# Nanobody substitutions against ribosomal protein uL18

The target was bacterial large ribosomal subunit protein uL18.

Target sequence: MQNRQQKQKAIAQRRRRHRIRKRISGTAERPRLVVRRSLRNIEAQLVDDVAGHSIIGLSTLAKGFDKQIPRTQQGHELGKLIASKAKEQGVEKVVFDRAGLIYHGVIRAVAEGAREGGLQF

Starting nanobody, numbered sequentially like the target: EVQLQESGGGLVQAGGSLRLSCAASGRTFSIETMGWFRQAPGKEREFVAEINWSSGSTYYADSVKGRFTISRDNAKNTVYLQMNSLKPEDTAVYYCAAMLYDDPSKLYWGQGTQVTVSS

Predicted starting complex, target first:
């Protein structure tokens, strides 16, 4: 009984995220900001969905990142860095792909850092 | 909370194979990613492999690519690490790790299982 309810809830959540992502599309002028987190790192990309490739991709695996600070702080610094690199390429506006994910912790920290660094979204 | 229980460690000769298992319990419906780290004596814990729970997408450390395979069984809430062509430098305590969708950037860890590769 509970396993079926939990499974149905997970399926519904996955379907909602899929639908949202289909509505969000990036361009060269206003790329899509995508944040991924994994067990080892945090990644951020600016994606031009029209051209079908990433304009900028950054990871906390890159040299210069302090892996001993909290993951949320790493996320915040990553956000500031991607904003700086976006400005170097003339990108000021992005579409942030939240895809129905919980806007907490690492995801929120990257977004806040990007806004602090000057990206508009 | 999620609790993680590793099993399958042991002693194996170089060139051999071993399969680790990690069963998850608790808030398993919130699992986003599971994977494996390892820690050799006197060294920092290092990443080995991970698998995204819903998509099945995998990622491996360069040192284990082509030799290790991570897989999952969603029905059993279990992740596996198949380790082939083992080398003495693979000797370590292997830890299962999990990341939840709704975490505040917290990772969950198992107790670890010892893998020893003799020459």
């Amino acid at each position: 009984m509970q396993n079926r309810q939990q499974k149905q809830k997970a399926i519904a959540q996955r379907r909602r995220r899929h639908r949202i992502r289909k509505r969000i599309s990036g361009t060269a002028e206003r790329p899509r900001l995508v944040v991924r987190r994994s067990l080892r790192n945090i990644e951020a990309q600016l994606v031009d969905d029209v051209a079908g490739h990433s304009i900028i991709g950054l990871s906390t695996l890159a040299k210069g990142f302090d892996k001993q600070i909290p993951r949320t702080q790493q996320g915040h610094e990553l956000g500031k860095l991607i904003a700086s690199k976006a400005k170097e390429q003339g990108v000021e506006k992005v579409v942030f792909d939240r895809a129905g994910l919980i806007y907490h912790g690492v995801i929120r920290a990257v977004a806040e850092g990007a806004r602090e660094g000057g990206l508009q979204f | 909370e999620v609790q993680l229980q590793e099993s399958g460690g042991g002693l194996v000769q170089a060139g051999g194979s071993l399969r680790l298992s990690c069963a998850a319990s608790g808030r398993t419906f919130s699992i986003e990613t599971m994977g494996w780290f390892r820690q050799a004596p006197g060294k920092e814990r290092e990443f080995v492999a991970e698998i995204n729970w819903s998509s099945g997408s995998t990622y491996y450390a360069d040192s284990v690519k082509g030799r290790f395979t991570i897989s999952r069984d969603n029905a059993k809430n279990t992740v596996y690490l198949q380790m082939n062509s083992l080398k003495p430098e693979d000797t370590a305590v292997y830890y299962c790790a999990a990341m939840l969708y709704d975490d505040p950037s917290k990772l969950y860890w198992g107790q670890g299982t010892q893998v020893t590769v003799s020459s």

All structures and changes in binding described here were computational predictions, with nothing measured in the lab.

## E50N+S105Q

The first candidate, E50N in CDR2 with S105Q in CDR3, was expected to reduce affinity relative to the starting nanobody. It removed a negative charge and lengthened a small polar side chain. Neither design could be placed reliably on the target, so contacts offered no explanation. The starting sequence remained the incumbent.

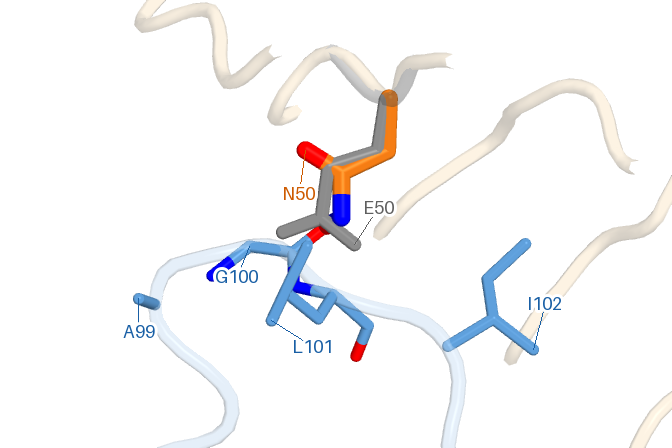
E50N is overlaid near target A99, G100, L101 and I102, with the old side chain gray, the new one orange and target residues blue. Only one of the repeated predictions is pictured each time, with dashes for its possible hydrogen bonds; the discussion ignores those that don't recur across predictions.

## T33I+N52Y

Combining T33I in CDR1 with N52Y in CDR2 was expected to enhance affinity. A credible binding mode now emerged. Binder I33 rested against the target's loop residues S38 and L39, while binder Y52 hydrogen-bonded to the backbone of target R37 in the preceding strand.

Isoleucine offers a leucine more nonpolar surface than threonine does, and tyrosine reaches farther than asparagine. Either could have helped, and their contributions were not separated. This candidate became the incumbent.

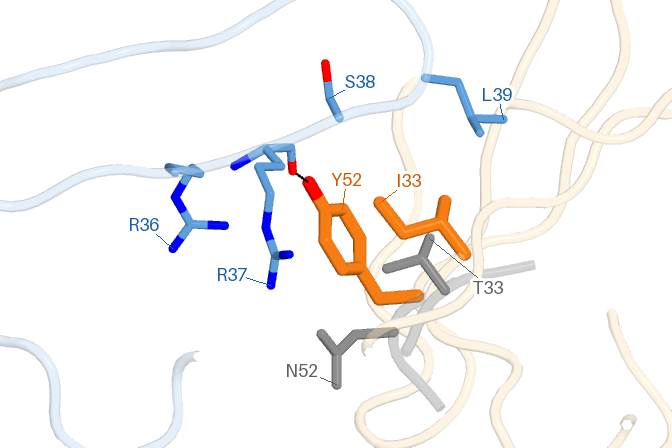
T33I and N52Y are shown with target R36, R37, S38 and L39.

## E50F+Y59H

A large reduction in affinity was expected from E50F+Y59H, both in CDR2. In the incumbent, binder E50 lay against target L39 and hydrogen-bonded to its backbone, while binder Y59 only grazed target R36.

The candidate had no dependable binding mode. Phenylalanine could suit a leucine neighbor, but its ring cannot replace that hydrogen bond, which may have mattered more. The histidine's share was unknown, and both substitutions were dropped.

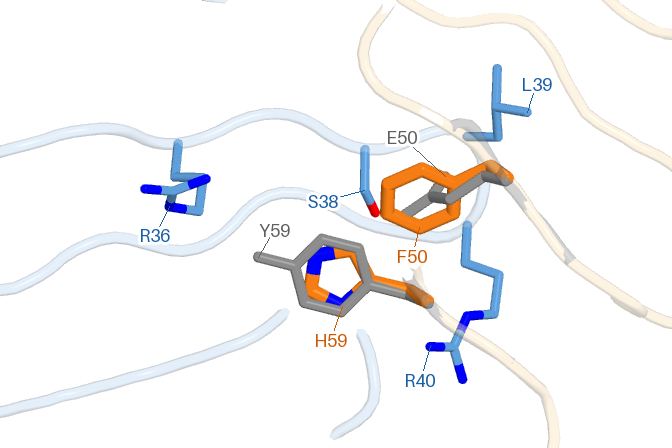
E50F and Y59H are laid onto the earlier pose beside target R36, S38, L39 and R40.

## E32D

On its own, the CDR1 substitution E32D was expected to enhance affinity. Both acids formed a salt bridge with target R37, but aspartate held the charge on a shorter side chain.

The surrounding contacts shifted. Binder I33 now reached target R37, binder E50 met target S38, and framework F37 met target R40. Binder D102 lost its backbone hydrogen bond to target H104, and binder P104 left target R37. The shorter acid may have let CDR1 sit more snugly, and it was carried forward.

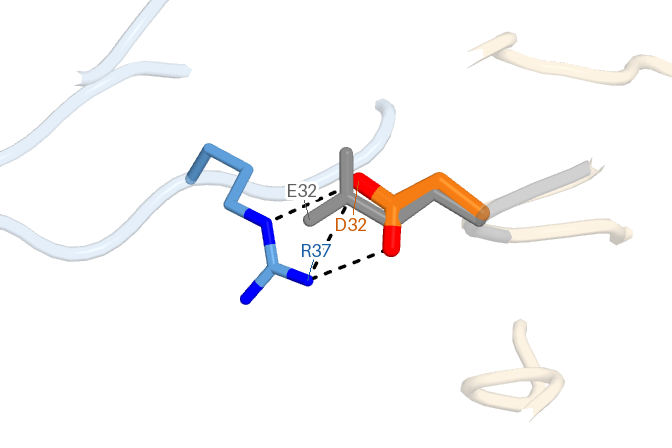
E32D is overlaid beside target R37.

## I33A+E50G

I33A+E50G was expected to reduce affinity sharply. Binder I33 had covered target R37, S38 and L39, and binder E50 had touched the latter two while bonding to the L39 backbone. Alanine and glycine removed most of that contact surface, and the model no longer settled on a pose. Stripping two neighbors of the same loop plausibly explained this, though neither could be blamed alone. The incumbent stood.

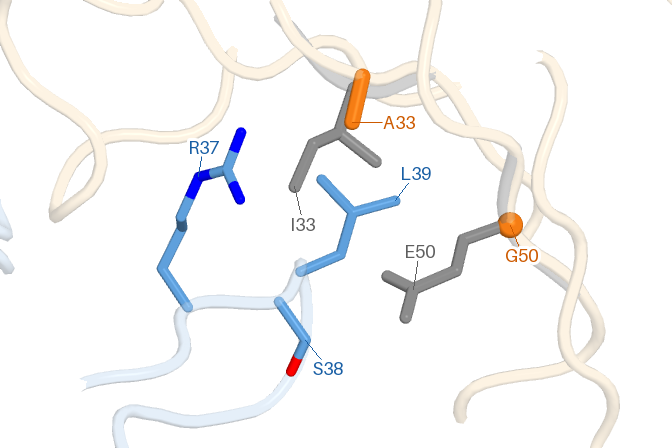
I33A and E50G are laid onto the earlier pose beside target R37, S38 and L39.

## P104Q+K106R

The CDR3 pair P104Q+K106R was expected to enhance affinity greatly. Binder P104 had rested on target T72 and G105, whereas Q104 hydrogen-bonded to the backbone of V106 in a target helix. At binder position 106, lysine and arginine alike only brushed target R71.

Two more hydrogen bonds appeared, from binder Y52 to target R36 and from the binder Y101 backbone to target H104. Binder F37 and M99 lost their packing on target R40 and R37, respectively. The contacts pointed to glutamine, whose amide can pair with exposed backbone, but the arginine's effect was never isolated. Both entered the incumbent.

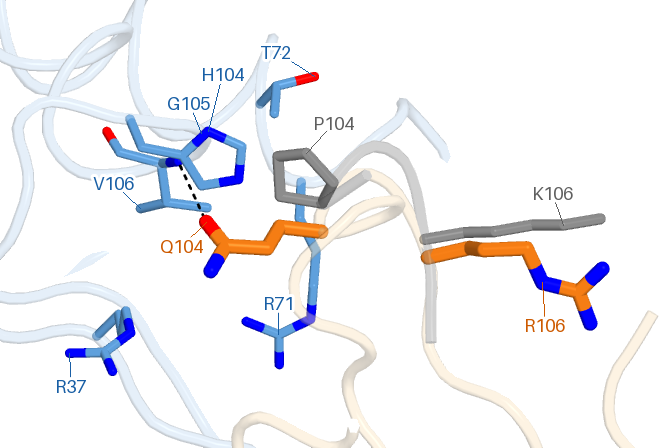
P104Q and K106R are shown with target R37, R71, T72, H104, G105 and V106.

## Y52R+Q104P

Introducing Y52R in CDR2 while restoring proline through Q104P was expected to reduce affinity greatly. Binder Y52 had lain on target R37 and hydrogen-bonded to both its backbone and target R36. Arginine would bring positive charge to that already positive pair, while proline could not reproduce glutamine's bond to target V106. No reliable pose remained, and the candidate was set aside.

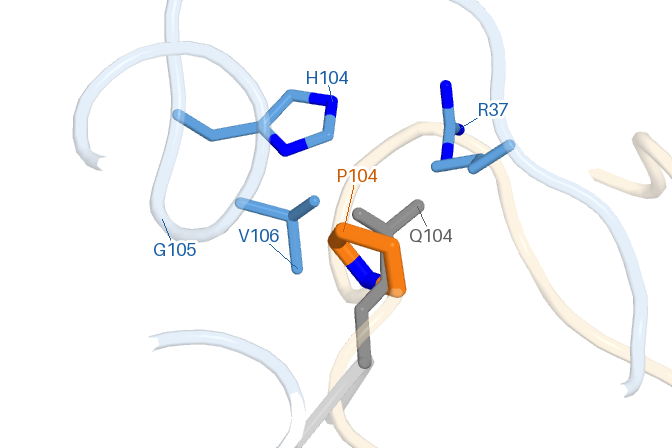
Q104P is shown with target R37, H104, G105 and V106.

## D32P+S105G

With D32P+S105G, affinity was expected to fall steeply, and the nanobody's placement became uncertain. Proline removed the charge that had paired binder D32 with target R37. Binder S105 had bonded to target R71 backbone to backbone, which glycine could in principle also do, although its flexibility might have loosened CDR3. Neither substitution was kept.

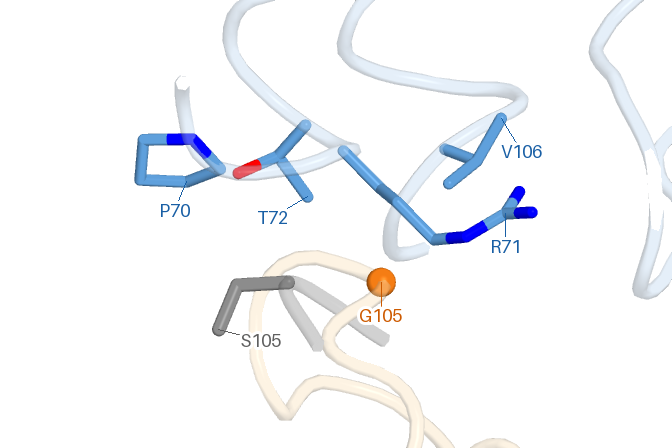
S105G is laid onto the earlier pose beside target P70, R71, T72 and V106.

## M99E+D102H

M99E+D102H, both in CDR3, was expected to reduce affinity by a wide margin. Binder M99 had packed against target R71, and E99 instead formed salt bridges with target R37 and R71. Binder position 102 stayed at the fringe of target H104.

Although binder F37 and Q104 gained packing, binder I33 left target R37, and target R36 lost its salt bridge to binder E50 and its hydrogen bond to binder Y52. The new charge pairs apparently did not make up for the disturbed contacts and D102H's removal of an acid. The incumbent was retained.

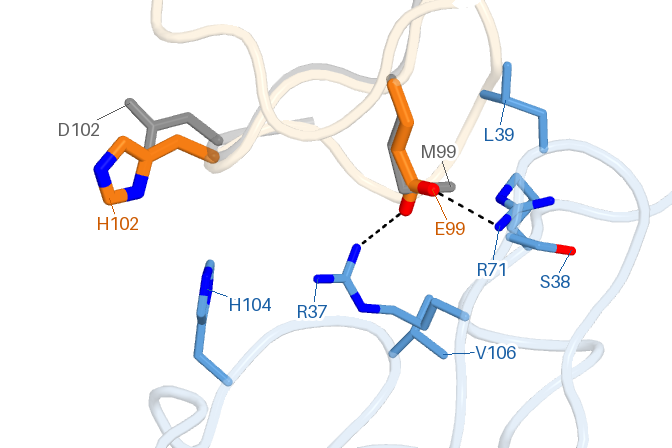
M99E and D102H are shown with target R37, S38, L39, R71, H104 and V106.

## Q104I

The single substitution Q104I was expected to reduce affinity markedly. Isoleucine nestled against target T72, G105 and V106 but gave up the hydrogen bond to the V106 backbone. Binder F37 and M99 gained packing, while binder E50, Y52 and Y59 lost their interactions with target R36.

This comparison suggested that a polar bond served the position better than nonpolar contact, perhaps by holding the nanobody at an angle that let CDR2 reach target R36. Glutamine stayed.

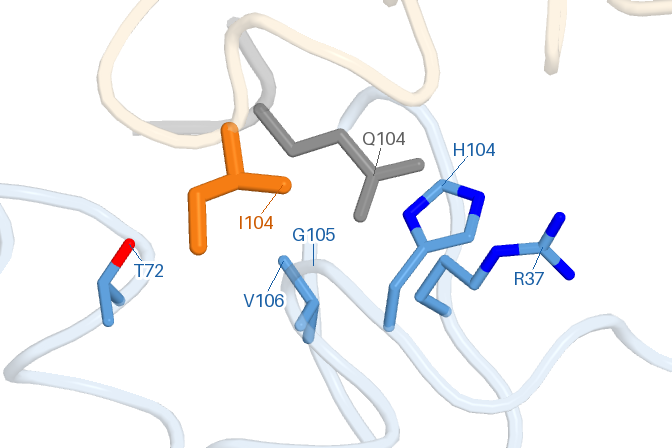
Q104I is shown with target R37, T72, H104, G105 and V106.

## G35A+Y101W

Pairing G35A in CDR1 with Y101W in CDR3 was expected to reduce affinity substantially. Binder G35 had made only glancing contact with target L39, while binder Y101 lay against target H104 and bonded to it through the main chain. Both substitutions added bulk, so crowding at either site might explain why no convincing pose was found. The pair was discarded.

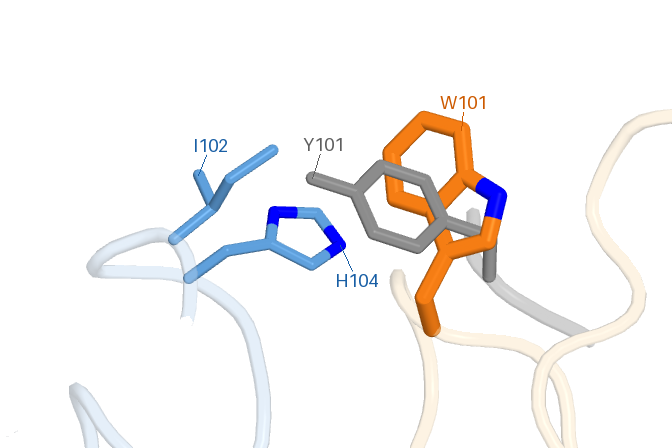
Y101W is laid onto the earlier pose beside target I102 and H104.

## D32F+Y101I

A large drop in affinity was also expected for D32F+Y101I. Phenylalanine could not maintain binder D32's salt bridge to target R37, and isoleucine replaced the flat ring beside target H104 with a branched chain. The binding mode became unreliable, leaving the two effects unresolved and the incumbent unchanged.

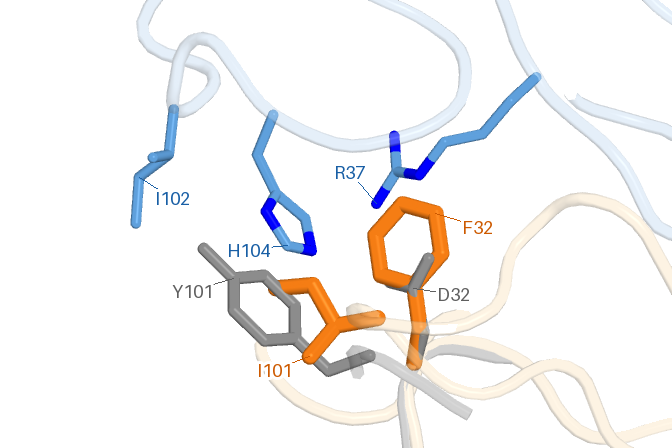
Y101I and D32F are laid onto the earlier pose beside target R37, I102 and H104.

## Q104P+L107D

The CDR3 combination Q104P+L107D was expected to reduce affinity considerably. Proline lost the bond to target V106 and found no lasting partner. Binder L107 had packed against both target L39 and R71, whereas aspartate formed only a salt bridge with R71.

The pose moved. Binder E50 traded its salt bridge with target R36 for one with R40 and left S38. Binder Y52 also lost its bond to target R36, while binder M99 met target R37. New charge pairs again seemed poor compensation for the original fit, and the candidate was dropped.

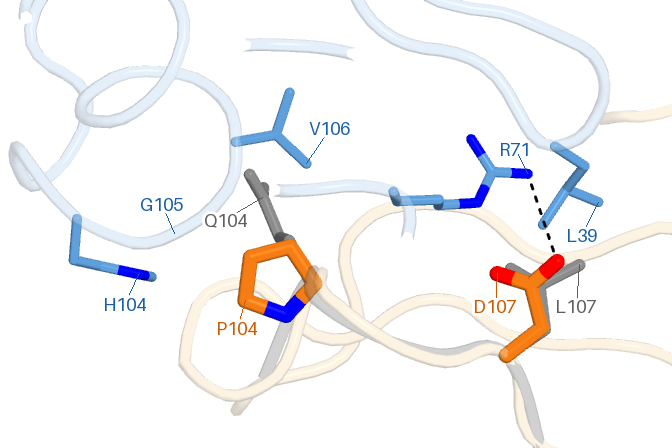
Q104P and L107D are overlaid beside target L39, R71, H104, G105 and V106.

## D32R+G35L

For D32R+G35L, both in CDR1, the expectation was a severe reduction in affinity. Arginine reversed the charge facing target R37, and leucine added a bulky side chain near target L39. Repulsion, crowding or both could account for the lack of a trustworthy pose. The incumbent held.

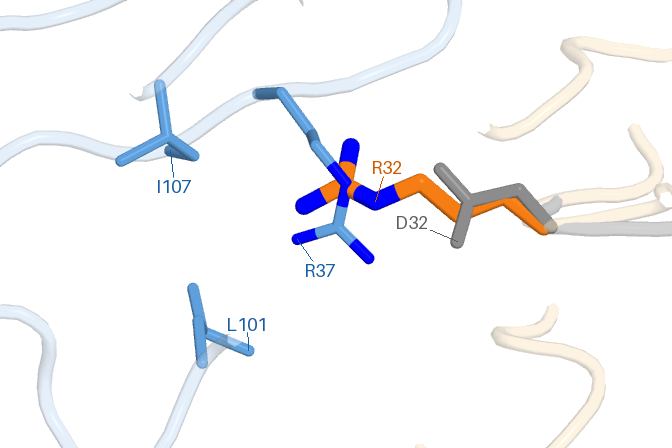
D32R is laid onto the earlier pose beside target R37, L101 and I107.

## Y52R+Q104N

Y52R+Q104N was expected to reduce affinity strongly. Both new residues preserved a hydrogen bond, binder R52 to the target R37 backbone and binder N104 to the target V106 backbone. N104 also touched target R37.

However, binder R52 placed a positive charge beside target R36, where tyrosine had made a hydrogen bond. Binder E50 and Y59 lost their interactions with that arginine, and binder I33 left target R37, despite new packing by binder Y59, M99 and Y101. Repulsion was a plausible cause, though the shorter amide may have contributed. Neither substitution was adopted.

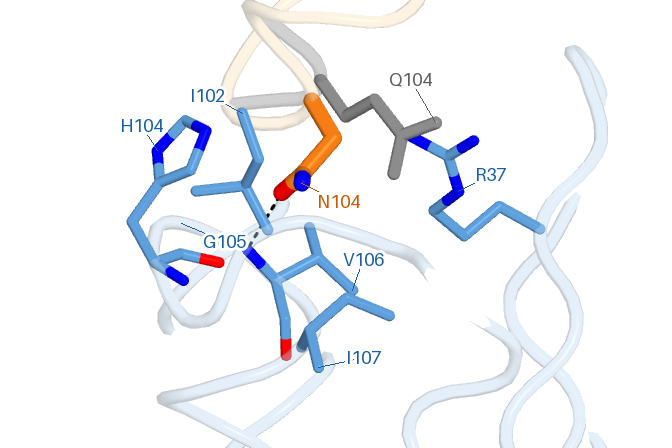
Q104N is overlaid beside target R37, I102, H104, G105, V106 and I107.

## G35S

Even alone, G35S was expected to reduce affinity greatly. Glycine had scarcely touched target L39, yet with serine the model found no reliable pose. That faint contact did not explain the result. Together with the alanine and leucine candidates, it suggested that this position had little room for a side chain, either against the target or within the nanobody. Glycine was kept.

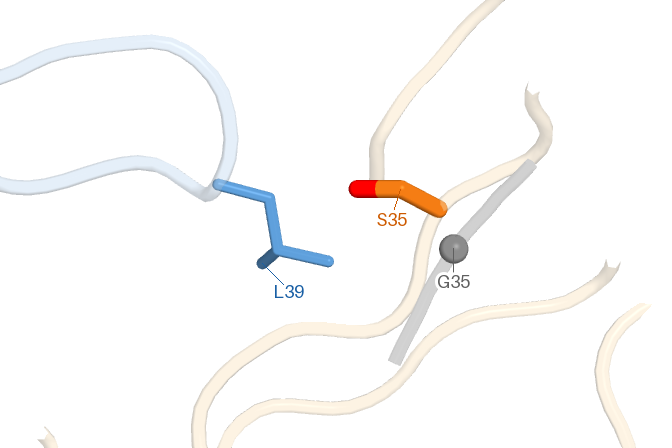
G35S is shown beside target L39.

## The resulting design

The best design carried E32D+T33I+N52Y+P104Q+K106R. It was expected to enhance affinity greatly over the starting nanobody, and its interface was predicted with confidence.

Final sequence: EVQLQESGGGLVQAGGSLRLSCAASGRTFSIDIMGWFRQAPGKEREFVAEIYWSSGSTYYADSVKGRFTISRDNAKNTVYLQMNSLKPEDTAVYYCAAMLYDDQSRLYWGQGTQVTVSS

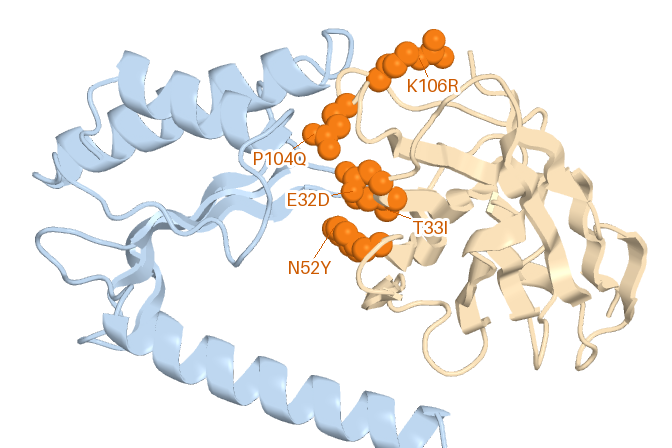
The whole complex is shown with the target pale blue, the binder pale orange and the side chains that differ from the start as orange spheres.

## What the predictions favored

Against target R36 and R37, the predictions favored acids and aromatic polar residues: aspartate over glutamate at binder position 32, glutamate at 50 and tyrosine at 52, supported by Y59. Around target L39, they favored nonpolar contact from binder I33, F37 and L107, with glycine at 35. Binder F47 lay against target R40.

In CDR3, the favored arrangement had Q104 bonding to the target V106 backbone, Y101 against target H104, and M99, S105 and L107 engaging target R71. Many of these residues were changed only in pairs, or never, so the firmest evidence concerned D32, G35 and Q104.

The predictions argued against positive charge facing target R36 and R37, added bulk at binder position 35, and nonpolar residues at binder position 104. Despite the target's many arginines, candidates that traded packing at binder position 99 or 107 for salt bridges also fared poorly. Every modelled pose that lost the bonds from binder E50 and Y52 to target R36 came with much lower predicted affinity, making those contacts worth preserving.